Target, a LAGLIDADG homing endonuclease domain-containing protein from Leptosphaeria maculans: MDAEGCFFVKSLYNKNNELRFVLGCQITQHSRDSLVMHKICSFFNCGRVEVSRMIYDNYVVTKLPDINKIIIPFFTKYPIRGSKRKEFECWVDVAKLMSSKAHLTKEGSEKILQTKLQMNTFRKEDGNN

Starting binder: MSIVEALKVILAYVRAGGAEDPEDLREAISVLKARERYRRAHEAYEEKYGPVPEDPGELTASEALALLGFFLQAYEEEQAE

Computed backbone of the complex, before any changes:
Amino acid sequence: MDAEGCFFVKSLYNKNNELRFVLGCQITQHSRDSLVMHKICSFFNCGRVEVSRMIYDNYVVTKLPDINKIIIPFFTKYPIRGSKRKEFECWVDVAKLMSSKAHLTKEGSEKILQTKLQMNTFRKEDGNN
Amino acid sequence: MSIVEALKVILAYVRAGGAEDPEDLREAISVLKARERYRRAHEAYEEKYGPVPEDPGELTASEALALLGFFLQAYEEEQAE
């Protein structure tokens, strides 16, 4: 199993059956040595380590202030290149929409869903790697 | 490029999924290896996992993450002096 990073937008319904979104990024590794994920948390001073099924370690960032103040500026200074750049740009657009509370409106939620679908299209284009 | 900047470049390579443009990765590894503590960390990685390719763009994201772990251990030790 290989490590991989991804930017994601998850769609969820809350207890009032209202559509909500979780914006995040993660690094996943199938590894016996999870210490590297904890070292990343310490180095960035944000995010958390989650363990899935005892065999995957995930470094995850989902707090919008951390995304806006740490993750986005990081990848602005150290740009993602190639095909994953388009995926990242879509992800940043969603972060802007959520920061402006647009996700609380029907129009904004629809725009986030369209952007999420566009992100998935760019992932499929990368699948031939 | 500083040590902290070099570590961030390797992390960015991992987050990108490992494939696209190795030039920044090559420079970051070179910057780190210029210092004895990090050169030893690089050697320890190679003892465990085999040689880092001459072209670092051939590293998978998983390999780059493992290498980063060795460099971050060196960084923590340097900070603890």

The site combines hydrophobic target residues such as I40, F43, F74 and Y78 with charged ones such as K39 and R81. The binder meets it mainly through helices 1 and 4. All structures and effects on binding here are computed, not measured. Each step edits the best design so far and is compared with it.

## Step 1: E76K

How would E76K change the binder's engagement with the target? It is predicted to weaken engagement, so it is dropped. E76, in binder helix 4, forms a salt bridge with target K39. Lysine replaces that attraction with a like charge, a plausible cause, though the variant has no reliable pose to inspect.

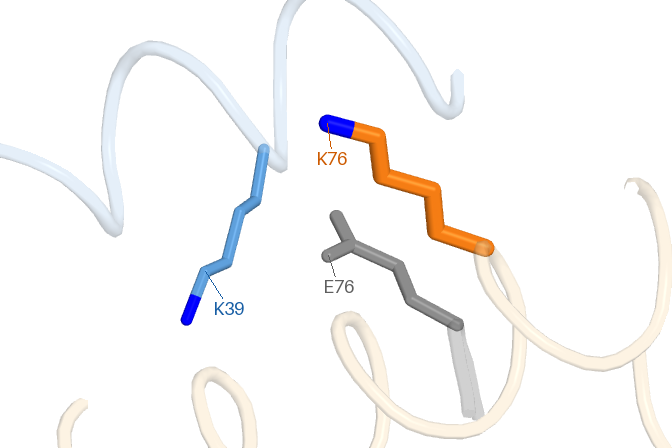
E76K beside target K39, with the old side chain gray, the new one orange and target residues blue. The close-ups each come from a single predicted structure, whose polar contacts are dashed; the description keeps to bonds found in a majority of the models.

## Step 2: L65M

Is binding diminished in the L65M variant? Yes, predicted binding falls, and leucine stays. L65, in helix 4, rests against target A3, Q29 and V36. Its branched shape may fit better than flexible methionine, but the variant's placement is too uncertain to tell.

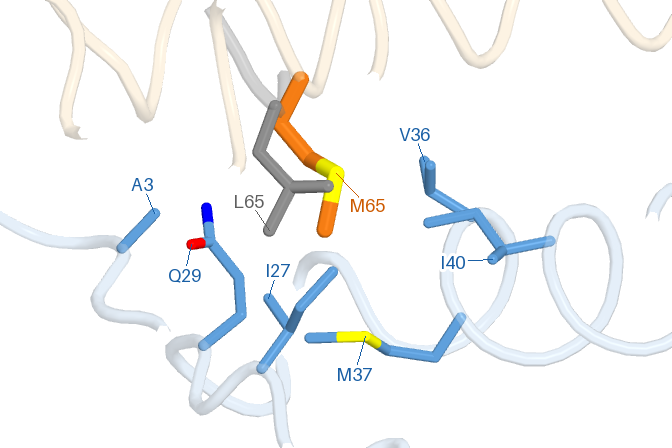
L65M among target A3, Q29 and V36.

## Step 3: E20V

If you tried E20V, what outcome would you anticipate? A large predicted improvement, and the edit is kept. In a binder loop, E20 lies against target R81, whereas valine meets target F75. A hydrophobic side chain probably suits this aromatic neighbor. Helix 1 contacts also shift, with binder E5 gaining a hydrogen bond to target Y78, so the benefit may not be purely local.

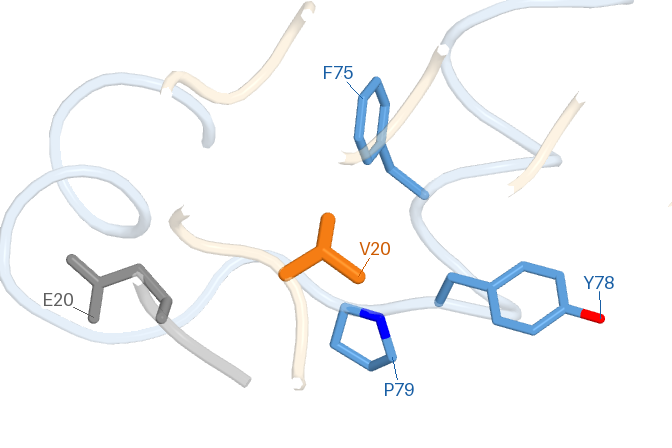
E20V near target F75, Y78 and P79, with the earlier binder overlaid on the variant's pose.

## Step 4: E76F

Can E76F be regarded as beneficial? No, it is predicted to be severely detrimental and is discarded. Phenylalanine cannot form the salt bridge to target K39, and no dependable pose emerges. Since both neutral and positive replacements do worse, losing the acid is the likely common cause.

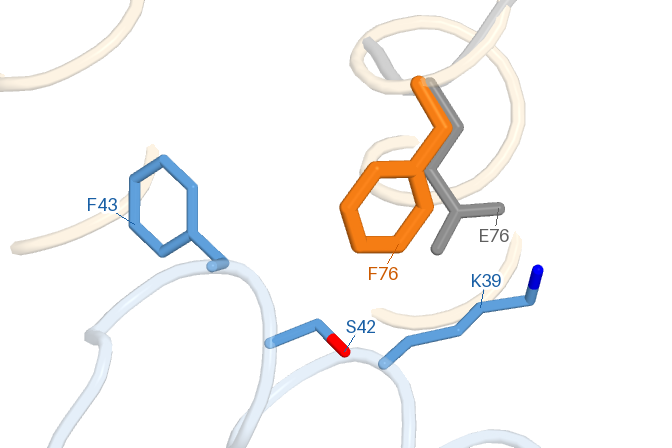
E76F near target K39, S42 and F43, with the variant overlaid on the earlier design's pose.

## Step 5: L72M

Does L72M make the binder stickier? No, it is modelled as about equally sticky, so leucine remains. Either side chain reaches from helix 4 to target K39, I40 and F43, suggesting some freedom of hydrophobic shape here.

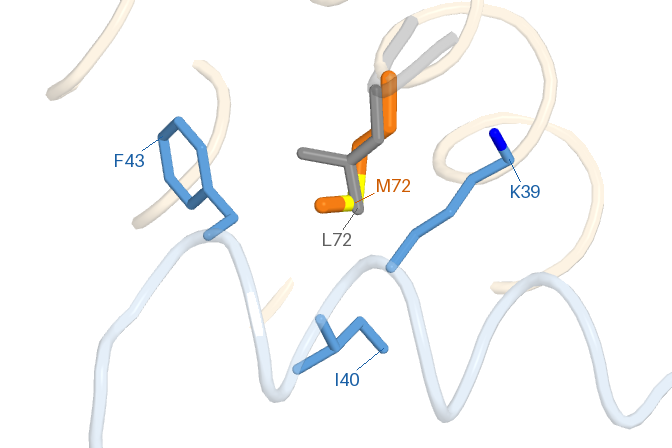
L72M against target K39, I40 and F43.

## Step 6: D24N

Would D24N strengthen the binder's grip? No, predicted binding stays roughly where it was, and D24 is retained. Both residues touch target Y78 from helix 2, so the contact seems not to need a charge.

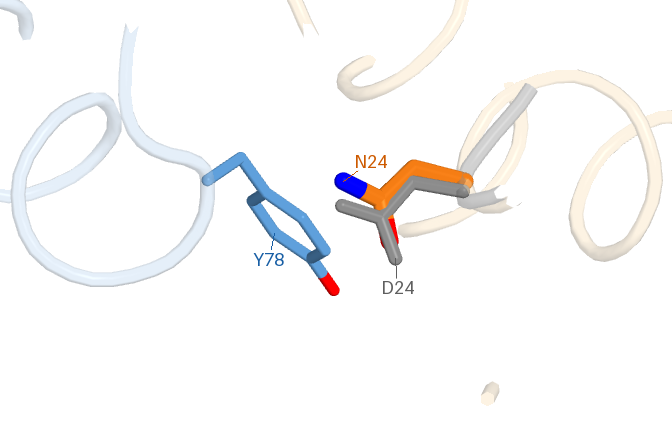
D24N beside target Y78.

## Step 7: R15F

How would R15F change engagement? It is predicted to strengthen it, and joins E20V in the best design so far. R15, in helix 1, contacts target C25, I27, I71 and F75. Phenylalanine gives up I71, keeps the others and adds target G5, F7 and Q26. A flat, uncharged ring probably covers this largely nonpolar patch better, though nearby contacts also rearrange.

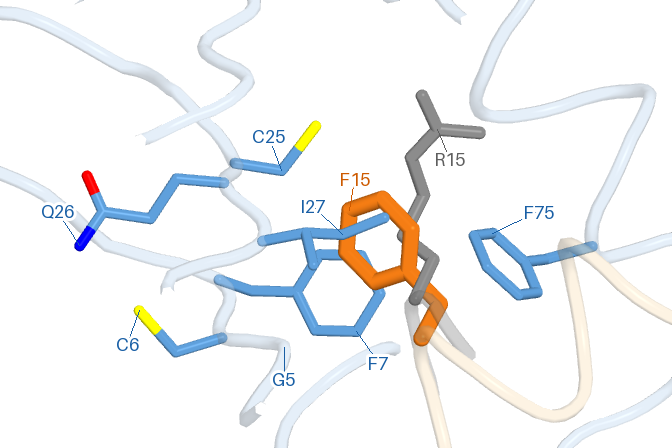
R15F among target G5, F7, C25, Q26, I27 and F75.

## Step 8: L72E

Is binding diminished in the L72E variant? Yes, sharply in the prediction, so the edit is rejected. Glutamate keeps target K39 but loses I40 and F43, and binder L68 also leaves target I40. Given that methionine is tolerated, the position appears to need hydrophobic character, even beside a lysine.

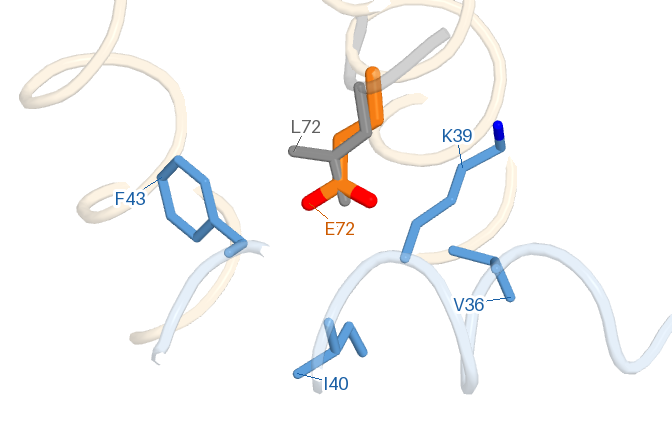
L72E near target V36, K39, I40 and F43.

## Step 9: P22T

What would you anticipate from P22T? Essentially no change in predicted binding, so proline stays. Neither residue holds a lasting target contact from this spot in helix 2. Binder F15 loses target Q26 and binder A19 loses target K84, at no evident cost.

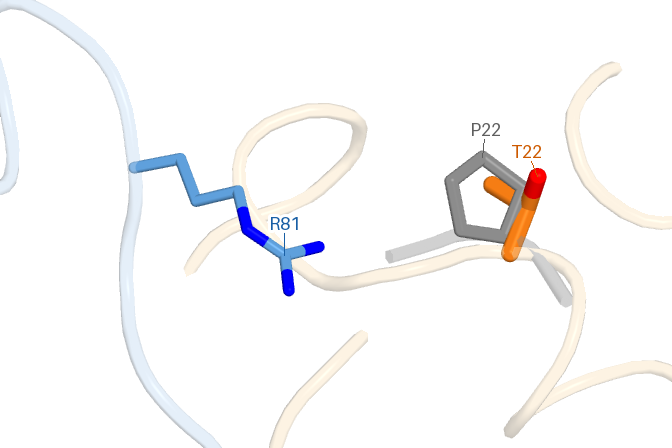
P22T with target R81.

## Step 10: A16V

Can A16V be considered beneficial? No, it is computed to be inconsequential and is set aside. A16, in helix 1, touches target I80, and valine adds target F7, F75 and K84. Losses at binder F15 and A19 may offset this; extra contacts need not mean a better design.

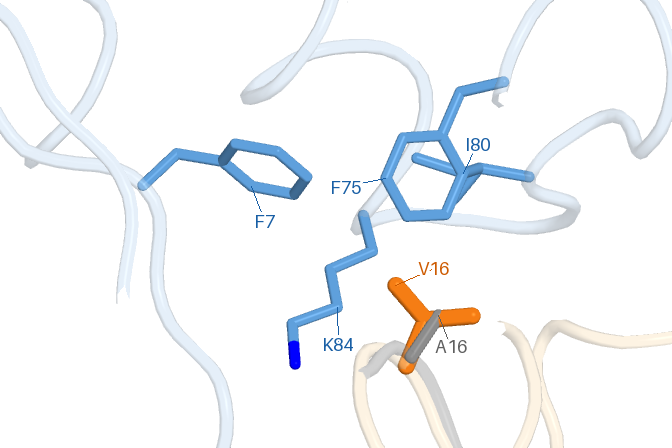
A16V among target F7, F75, I80 and K84.

## Step 11: T60K

Does T60K make the binder stickier? No, the prediction is about the same, and threonine remains. This loop residue only grazes target D2, and lysine forms no steady contact despite its complementary charge. Binder S62 loses a hydrogen bond to the backbone of target A3 without apparent penalty.

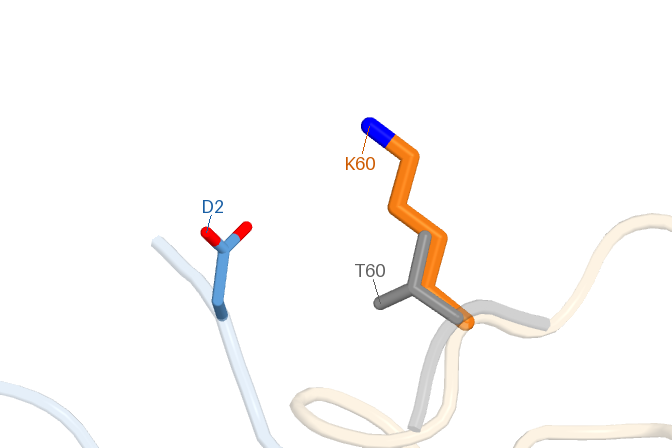
T60K near target D2.

## Step 12: Y75W

Would Y75W tighten the grip? No, modelled binding holds level, so tyrosine is retained. Both rings lean on target F43 from helix 4, and the larger one finds no additional partner.

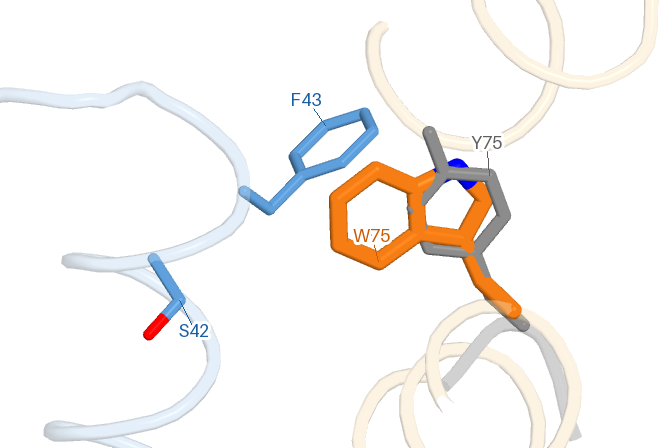
Y75W beside target S42 and F43.

## Step 13: V20L

How would V20L change engagement? Predicted engagement is essentially unchanged, and valine stays. In the best design so far, V20 only brushes target P79, while leucine reaches target F75, Y78 and I80 amid gains and losses elsewhere. Replacing the original glutamate with something nonpolar may matter more than the exact size.

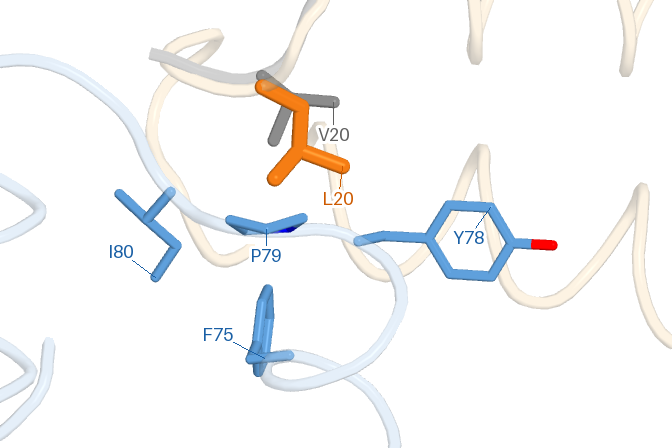
V20L near target F75, Y78, P79 and I80.

## Step 14: A12I

Is binding diminished with A12I? Yes, it is predicted to decline, so alanine is kept. A12, in helix 1, sits against target F74. Isoleucine adds target F75 and Y78, but binder K8 loses its contact with that tyrosine. The branched side chain may crowd a closely fitting spot.

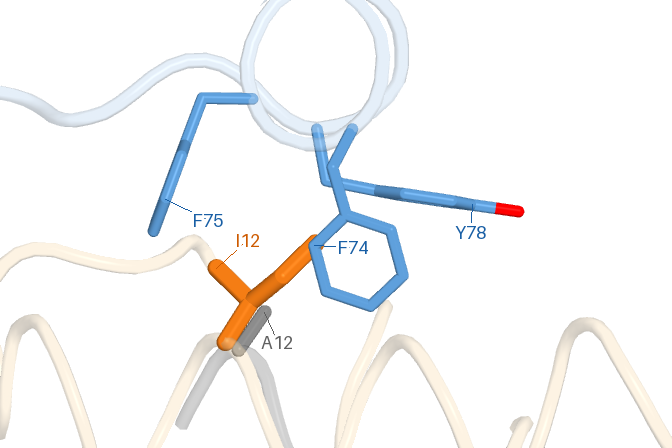
A12I against target F74, F75 and Y78.

## Step 15: G18R

If you tried G18R, what would you expect? A predicted improvement, and it is carried forward with E20V and R15F. The loop glycine has no stable target contact, whereas R18 hydrogen-bonds through its backbone to target R81. Binder A16 also gains target K84. Replacing flexible glycine may settle the loop, since the contacts show no role for the new charge.

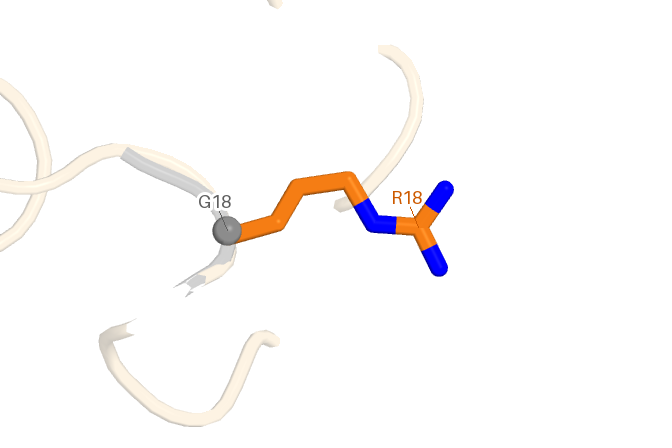
G18R, with no target residue close enough to be drawn.

## Step 16: K33R

Can K33R be regarded as beneficial? No, it is predicted to be inconsequential and is not adopted. The swap preserves a positive charge in helix 2, and neither side chain steadily engages the target.

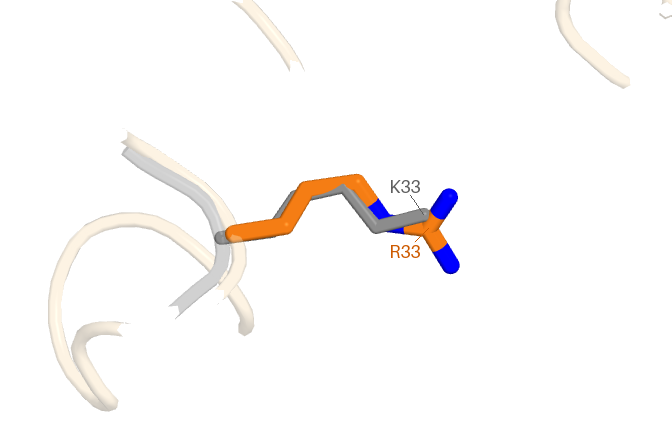
K33R, with no target residue within drawing range.

## Step 17: E58S

Does E58S make the binder stickier? No, computed binding is much the same, so glutamate stays. Neither residue at this loop position makes a persistent target contact, which probably explains why the charge is dispensable.

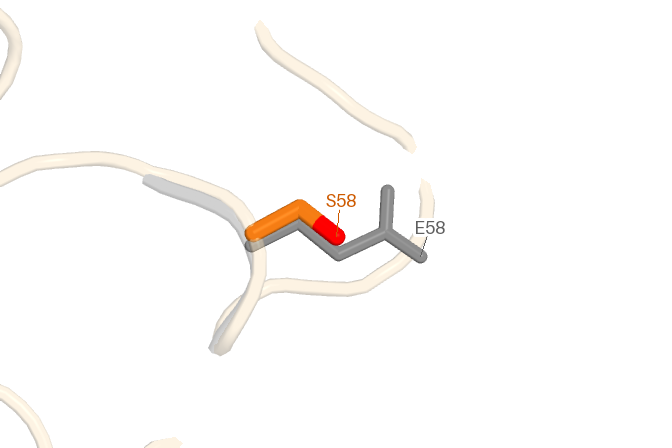
E58S, with no target residue near enough to show.

## Step 18: F15V

Would F15V strengthen the grip? No, it is predicted to weaken it greatly, and F15 remains. Valine keeps target I27 and F75 but loses G5, C25 and Q26. Touching target F7 and gaining a backbone hydrogen bond to target K84 do not compensate. With arginine also inferior, the patch seems to favor a side chain both large and hydrophobic.

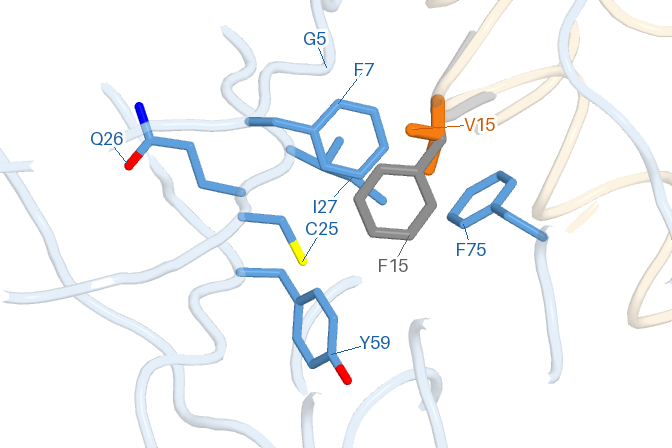
F15V near target G5, F7, C25, Q26, I27 and F75.

## Step 19: L11K

How would L11K change engagement? It is predicted to weaken it drastically, and is discarded. L11, in helix 1, nestles among target I40, F44 and F74. Lysine trades F74 for target Y59, and binder S62 loses a hydrogen bond to target D2. Placing a charge in this oily pocket is probably costly.

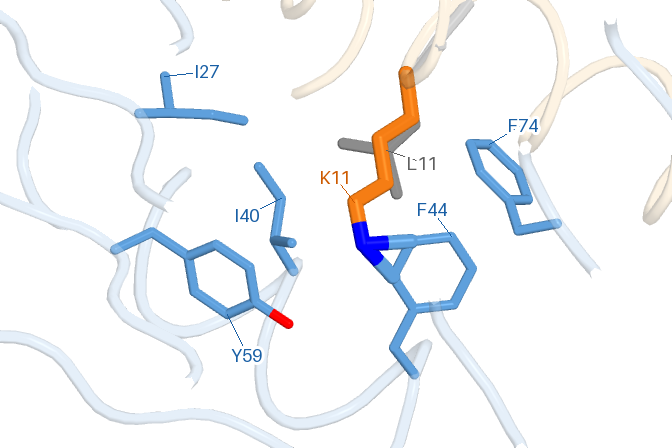
L11K among target I27, I40, F44, Y59 and F74.

## The resulting design

The best design overall carries R15F, G18R and E20V. It is predicted to bind far better than the starting binder, with a confidently modelled interface.

Its sequence: MSIVEALKVILAYVFAGRAVDPEDLREAISVLKARERYRRAHEAYEEKYGPVPEDPGELTASEALALLGFFLQAYEEEQAE

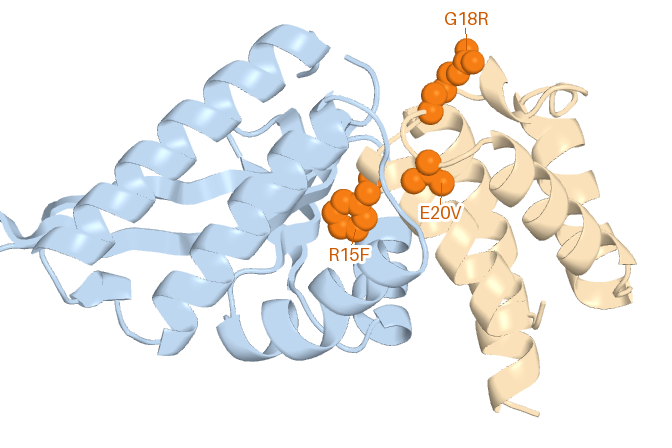
The final complex, with the target pale blue, the binder pale orange and side chains that differ from the start as orange spheres.

The predictions favor a hydrophobic center: leucine at binder position 11 against target I40, F44 and F74, a large ring at 15 over target C25, I27 and F75, and leucine or methionine at 72 against target I40 and F43. They prefer small alanine at binder position 12, leucine at 65, and glutamate at 76 to pair with target K39. In the binder loop near target R81, they favor valine or leucine at 20 and arginine over glycine at 18, apparently for a backbone contact.

The edits tried at binder positions 16, 22, 24, 33, 58, 60 and 75 make little predicted difference. The changes to avoid, by these predictions, are adding charge at 11 or 72, enlarging 12, shrinking 15, putting methionine at 65 and removing the acid at 76.